Side-chain replacements in a nanobody against a GntR family regulator

The target was a GntR family transcriptional regulator from Micromonospora, possibly a single domain of it: MPTAPAPYKVIANDFAAKIKSGELKPGDKLPSTSQIADMYNVSVGTAYRAMSLLHDRELITGQPGRGTFVADRTAE

The starting nanobody, numbered sequentially along its chain rather than by an antibody scheme, was: QVQLAETGGGLVQPGGARTLSCAASESVSSMALMGWYRQAPGKPRELVAEIIKNGKKLYGDSLKGRFTISRDNAANTVNLQMNNLAPEDTALYYCNAMVEPRGRPYEYWGQGTQVTVSS

Computed backbone of the complex, before any changes:
Amino acid sequence: MPTAPAPYKVIANDFAAKIKSGELKPGDKLPSTSQIADMYNVSVGTAYRAMSLLHDRELITGQPGRGTFVADRTAE
Amino acid sequence: QVQLAETGGGLVQPGGARTLSCAASESVSSMALMGWYRQAPGKPRELVAEIIKNGKKLYGDSLKGRFTISRDNAANTVNLQMNNLAPEDTALYYCNAMVEPRGRPYEYWGQGTQVTVSS
């Protein structure tokens, strides 16, 4: 199955790298899913899949009604 | 868990039309996003159309205005109207939904409905 990386994985890796480097710090708010879709010129579904990967990696957390934030995972 | 059920597939002649319908076990107006994907054998699954909660729609590049997605809150369905069908539209069509309970997105898929375009 050799193909170019799925767009949502590329997006997730870009954000993960910014979090790892400290460009995005614990407590920082990420752009909305719609804004991410616009930034990368992808569907909103693709942006949701990227966010889902970041959640799976425990790099971000959601606060209903307030948005998505870089997680503080010091306990992990 | 959200359950999605597609209907409306079948055999269609070239140039024909068909409407696919996706029924959901939860309110379609509460979904963050619902959409339609398709997959032909040996090909990657591709976006056909999506509609987000506020009603904004996006279509896959290969559709060229032949397909329309809509949300029917009264019937609790998301529908795909397909016009001027061609053999390249032959595929298994999947309903897709995103929900965000407690701020985390979860994705759900239907089992798919087959559309076959041939004379």
């Amino acid at each position: 199955m050799p193909t170019a990386p799925a767009p949502y994985k590329v997006i997730a890796n870009d954000f993960a790298a910014k979090i790892k480097s400290g460009e995005l710090k614990p407590g920082d708010k990420l752009p909305s899913t719609s804004q991410i879709a616009d930034m990368y010129n992808v569907s909103v579904g693709t942006a949701y899949r990227a966010m889902s990967l970041l959640h799976d990696r425990e790099l971000i957390t959601g606060q209903p009604g307030r948005g998505t934030f870089v997680a503080d995972r010091t306990a992990e | 868990q959200v359950q999605l059920a597609e209907t409306g597939g079948g055999l269609v002649q070239p140039g024909g039309a068909r409407t696919l319908s996706c029924a959901a076990s939860e309110s379609v107006s509460s979904m963050a996003l619902m959409g339609w994907y398709r997959q032909a054998p040996g090909k990657p699954r591709e976006l056909v159309a999506e509609i987000i909660k506020n009603g904004k729609k996006l279509y896959g590049d290969s559709l060229k205005g032949r397909f329309t997605i809509s949300r029917d809150n009264a019937a609790n369905t998301v529908n795909l109207q397909m016009n001027n069908l061609a053999p390249e539209d032959t595929a298994l069509y999947y309903c897709n939904a995103m929900v965000e309970p407690r701020g985390r997105p979860y994705e759900y898929w239907g089992q798919g409905t087959q559309v076959t375009v041939s004379s």

All structures and outcomes described here came from model predictions, and none was measured in an experiment.

The model suggested that p.Glu50Leu left affinity for the target far lower than before. In the starting design, Glu50 in the binder's CDR2 lay against the target's Val44 and hydrogen-bonded to the backbone of Val44 and Gly45. Leucine could have offered a greasy surface to the valine, but its side chain cannot form hydrogen bonds, which probably mattered more. The variant could not be placed reliably on the target, and the starting design remained the parent sequence.

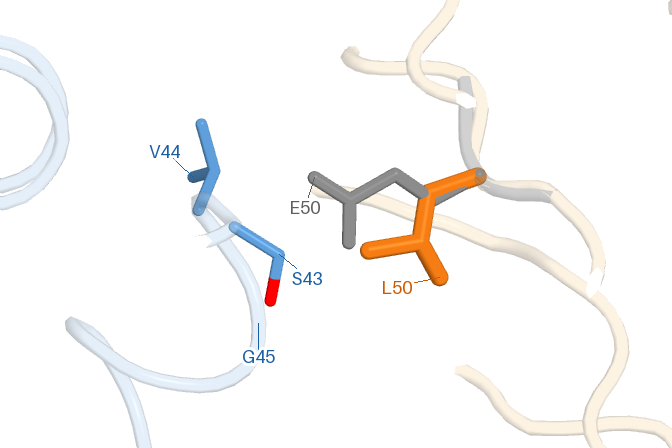
Close-up of p.Glu50Leu near the target's Ser43, Val44 and Gly45, with the old side chain in gray, the new one in orange and target residues in blue. Throughout, dashed lines are the polar contacts of just the one model drawn; the text goes by what most predictions agree on, which may be fewer bonds.

Against the target, p.Arg104Ile made for a much worse predicted binder. Arg104, in the binder's CDR3, had rested against the target's His55 and formed a salt bridge with its Asp56. Isoleucine is shorter and uncharged, so it had no way to keep that bridge. No dependable model of the complex emerged, and the arginine stayed.

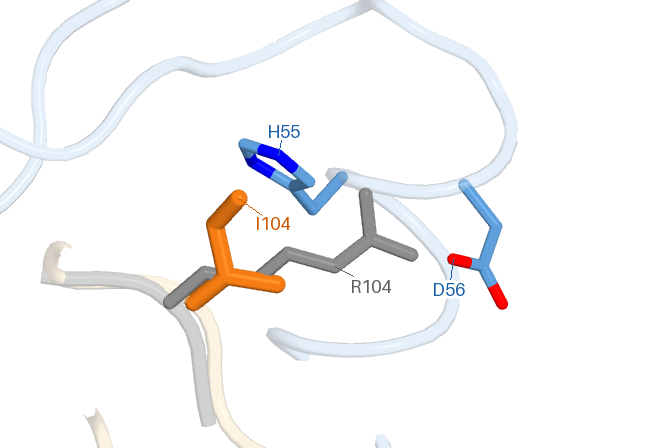
Close-up of p.Arg104Ile with the target's His55 and Asp56.

Per the model, binding after p.Glu50His moved sharply downward relative to the parent sequence, and the binder's position became uncertain. Histidine can form hydrogen bonds, but its ring has neither the shape nor the negative charge of glutamate. The target's Val44 and Gly45 sit at the start of a helix, where exposed backbone NH groups suit a carboxylate, so being polar was apparently not enough. Glu50 was retained.

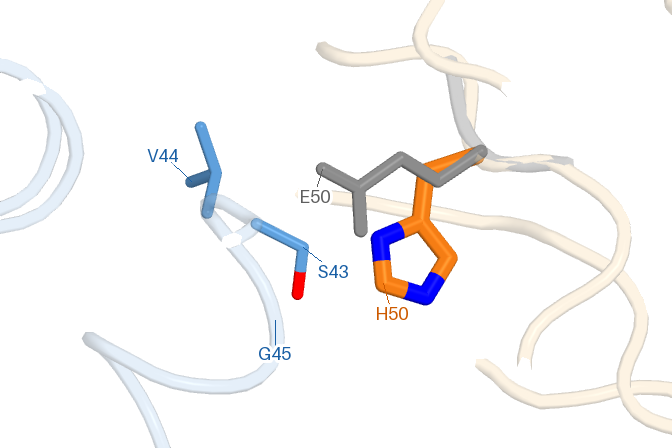
Close-up of p.Glu50His with the target's Ser43, Val44 and Gly45.

The p.Glu107Gln variant performed far worse than the parent sequence in the prediction. The binder's Glu107, in CDR3, had lain alongside the target's Arg49 and formed a salt bridge with it. Glutamine keeps nearly the same size and shape while dropping the charge, which made this an informative comparison. With no trustworthy binding arrangement left, the charge itself seemed to be what counted, and the replacement was dropped.

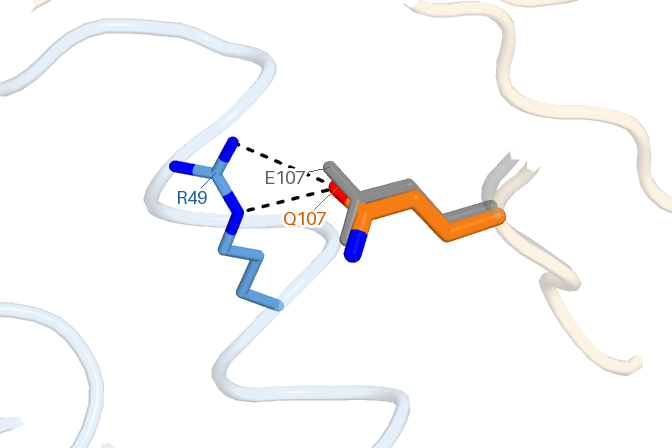
Close-up of p.Glu107Gln with the target's Arg49.

The p.Glu107Arg variant's computed affinity was much lower than that of the parent sequence. This replacement reversed the charge facing the target's Arg49, turning an attraction into a likely repulsion. The model could not settle on a complex. Since neutral glutamine had also fared badly, losing the salt bridge may have been explanation enough, and Glu107 stayed.

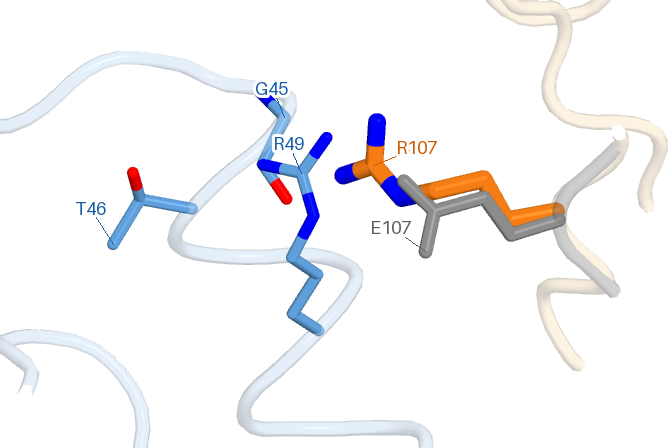
Close-up of p.Glu107Arg with the target's Gly45, Thr46 and Arg49.

The model suggested that p.Leu33Asp left affinity far below its previous level. Leu33, in the binder's CDR1, had nestled against the target's Val44 and Tyr48. Aspartate offers little nonpolar surface to such neighbors, and its charge is costly to remove from water. Either could explain why the variant found no convincing position on the target. The leucine was kept.

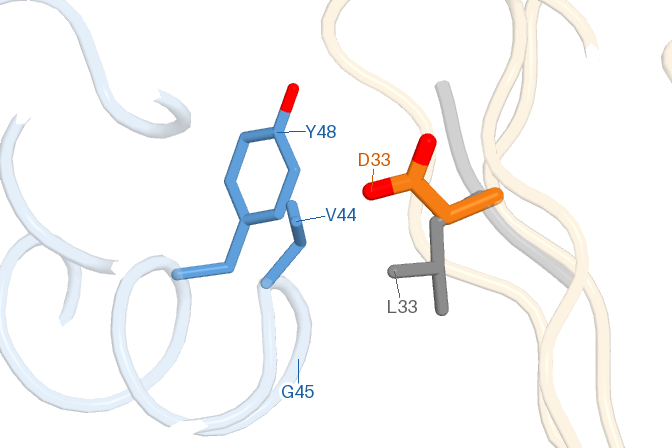
Close-up of p.Leu33Asp with the target's Val44, Gly45 and Tyr48.

Against the target, p.Glu50Phe was predicted to make a much worse binder, with no reliable bound structure. Phenylalanine put a bulky nonpolar ring where the binder's glutamate had met the backbone of the target's Val44 and Gly45. Leucine, histidine and phenylalanine differ considerably, but all lack a carboxylate, which was the simplest reading of their shared result. The parent sequence was unchanged.

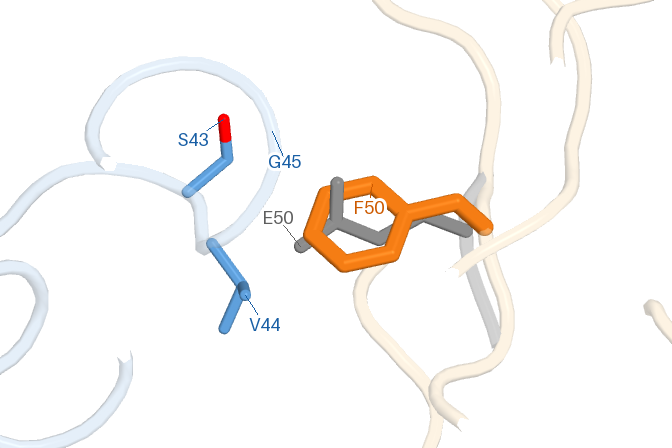
Close-up of p.Glu50Phe with the target's Ser43, Val44 and Gly45.

Per the model, binding after p.Arg104Glu fell steeply relative to the parent sequence. The binder's arginine had paired with the target's Asp56, whereas glutamate would bring one negative charge toward another and offer less surface to His55. The placement of this variant was too uncertain to read new contacts from, and it was set aside.

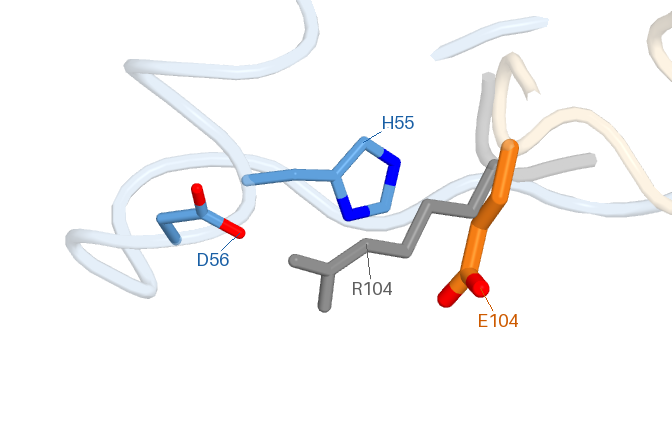
Close-up of p.Arg104Glu with the target's His55 and Asp56.

In the prediction, the p.Pro105Asn variant performed far worse than the parent sequence. Pro105, in the binder's CDR3, had fitted against the target's helix, touching Tyr48, Met51, Ser52 and His55. Proline supplies a compact nonpolar ring and also restrains the backbone, while asparagine is polar and more flexible. The variant had no well-defined binding mode, and the loss could have come from the missing ring contacts, a looser loop or both. Pro105 remained.

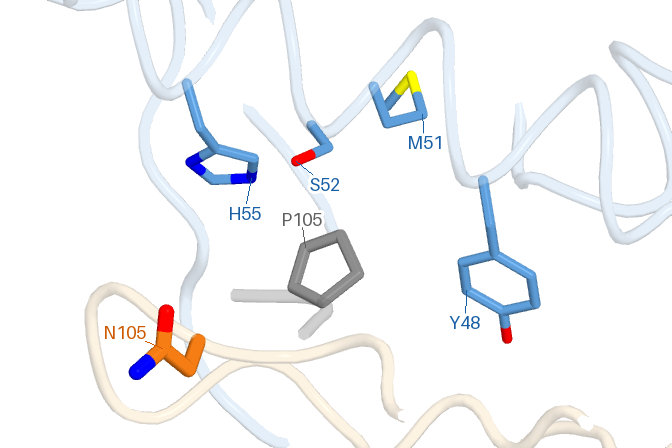
Close-up of p.Pro105Asn with the target's Tyr48, Met51, Ser52 and His55.

The p.Arg104Tyr variant's modelled affinity was far lower than that of the parent sequence, and its docking was unreliable. Tyrosine could in principle stack with the target's His55 or donate a hydrogen bond, but it cannot form a salt bridge with Asp56. Taken with the isoleucine and glutamate variants, this pointed to a need for positive charge at the binder's position 104, so arginine was retained.

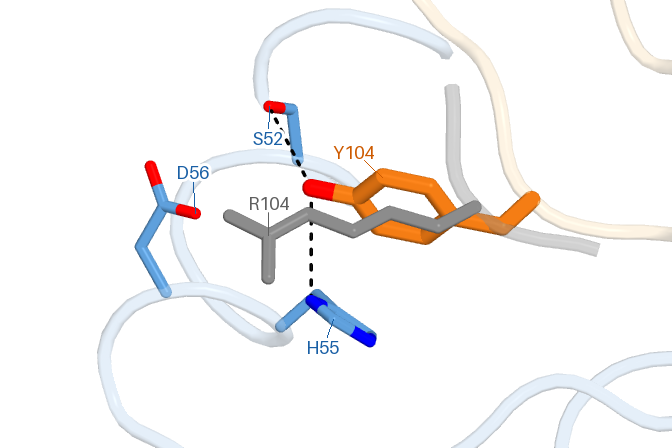
Close-up of p.Arg104Tyr with the target's Ser52, His55 and Asp56.

The model suggested that p.Met98Ile left affinity for the target higher than before. Met98, in the binder's CDR3, had touched the target's Tyr48 and Arg49, while Ile98 touched only Tyr48. The contacts alone therefore did not explain the gain. One possibility was that isoleucine, being branched and less flexible, gave up less freedom on settling against the tyrosine ring. This variant became the parent sequence.

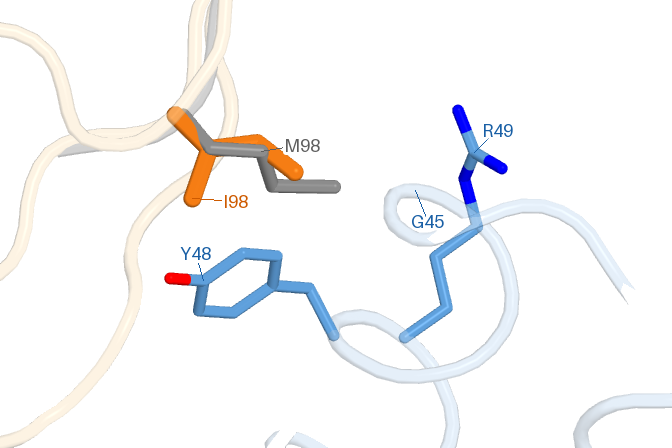
Close-up of p.Met98Ile with the target's Gly45, Tyr48 and Arg49.

Against the target, p.Pro101Ala made for a better predicted binder. Neither proline nor alanine at this CDR3 position made steady contact with the target, and the differences appeared elsewhere. The binder's Asn96 gained a hydrogen bond to the target's Arg49, and its Arg104 gained one to the target's Ser52, while its Pro105 lost contact with His55. Removing the proline's restraint may have let the loop settle more favorably. The replacement was carried forward with Ile98 in the new parent sequence.

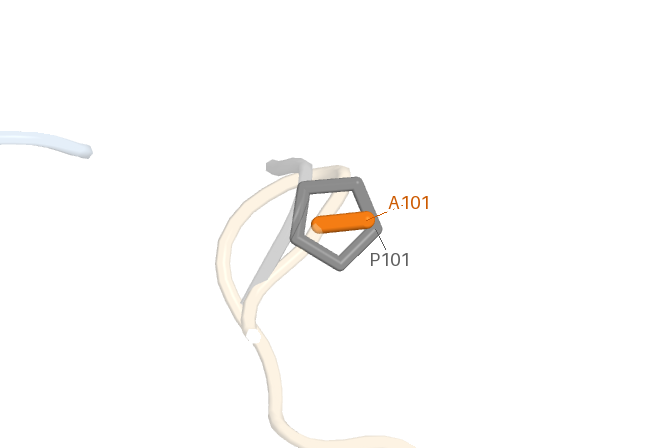
Close-up of p.Pro101Ala, with no target residue near enough to be drawn.

Per the model, binding after p.Ala32Leu moved downward relative to the parent sequence. At this position in the binder's CDR1, both alanine and leucine touched the target's Tyr48. With leucine, however, the binder's Glu100 lost its hydrogen bond and close contact with that tyrosine, and its Asn96 lost the hydrogen bond to the target's Arg49. The larger side chain probably crowded the tyrosine and disturbed the fit of CDR3. Ala32 stayed.

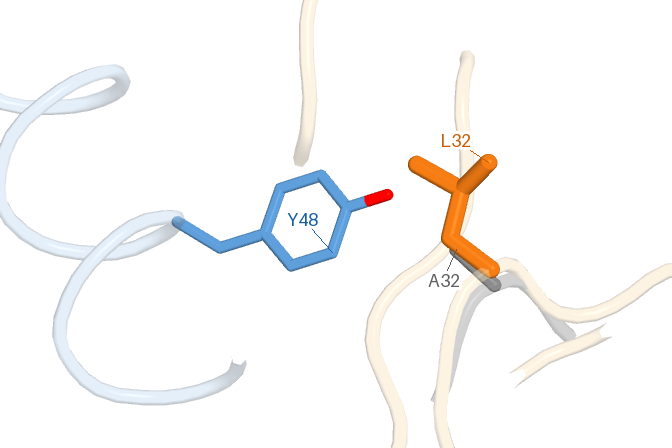
Close-up of p.Ala32Leu with the target's Tyr48.

The p.Leu33Ala variant was predicted to perform far worse than the parent sequence. In that parent, the binder's Leu33 lay against the target's Val44, but alanine made no lasting contact with the target. The hydrogen bonds from the binder's Asn96 to the target's Arg49 and from its Glu100 to the target's Tyr48 also disappeared. Shortening the side chain likely left a gap that loosened the surrounding interface, and the variant was discarded.

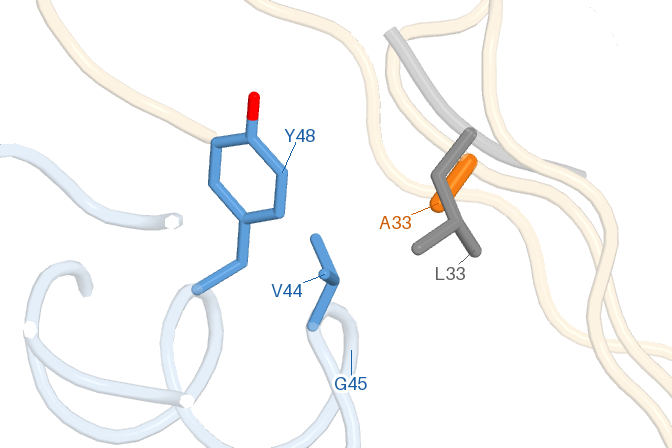
Close-up of p.Leu33Ala with the target's Val44, Gly45 and Tyr48.

The p.Leu33Val variant's computed affinity was about the same as that of the parent sequence. Valine kept the contact with the target's Val44 and also touched its Tyr48, and the binder's Ile98 came into contact with the target's Gly45. These additions brought no clear benefit. Alongside the aspartate and alanine results, this suggested that position 33 needed a nonpolar side chain of some bulk, with latitude in its exact shape. The parent sequence kept leucine.

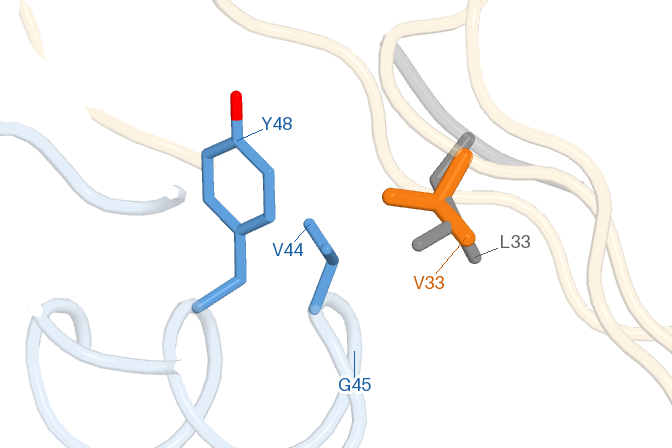
Close-up of p.Leu33Val with the target's Val44, Gly45 and Tyr48.

The model suggested that p.Asn96Tyr left affinity lower than before. Asn96, at the base of the binder's CDR3, had hydrogen-bonded to the target's Arg49, whereas tyrosine only grazed the target's Gly45. Elsewhere, the binder's Leu33, Pro105 and Trp109 gained contacts with the target's Gly45, Met51 and Arg49, respectively, and its Ile52 lost contact with the target's Val44. The large ring seemed to shift the interface without making up for the lost interactions, so Asn96 was kept.

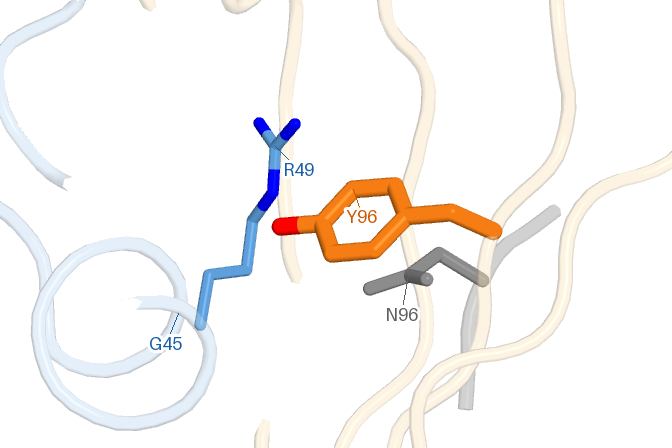
Close-up of p.Asn96Tyr with the target's Gly45 and Arg49.

The best design overall was p.Met98Ile + p.Pro101Ala, which was predicted to bind far better than the starting nanobody and had a confidently modelled interface. Its sequence was: QVQLAETGGGLVQPGGARTLSCAASESVSSMALMGWYRQAPGKPRELVAEIIKNGKKLYGDSLKGRFTISRDNAANTVNLQMNNLAPEDTALYYCNAIVEARGRPYEYWGQGTQVTVSS

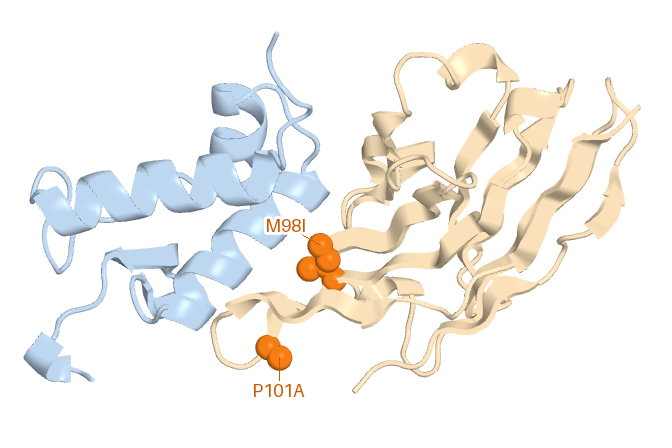
The whole final complex, with the target in pale blue, the binder in pale orange and the side chains that differ from the start as orange spheres.

Overall, the predictions favored a binder that matched the polar groups along the target's helix from Val44 to Asp56. That meant the binder's Glu50 at the backbone of Val44 and Gly45, its negative Glu107 opposite Arg49, and its positive Arg104 opposite Asp56, also reaching Ser52 and His55. The binder's small, polar Asn96 and framework Tyr37 hydrogen-bonded to the target's Arg49, and its Glu100 to the target's Tyr48, although Tyr37 and Glu100 were never varied.

Around the target's Val44 and Tyr48, the predictions favored nonpolar side chains of the appropriate size in the binder: a small alanine at 32, leucine or valine at 33, isoleucine over methionine at 98, and proline at 105. The binder's Ile52 and Leu58 touched the target's Val44 and Ser43, respectively, but went untested. Away from the contact surface, alanine was preferred to proline at binder position 101. The changes to avoid, according to the model, were removing or reversing the charges at 50, 104 and 107, adding bulk at 32 or 96, putting a tiny or charged residue at 33, and exchanging Pro105 for a flexible polar residue.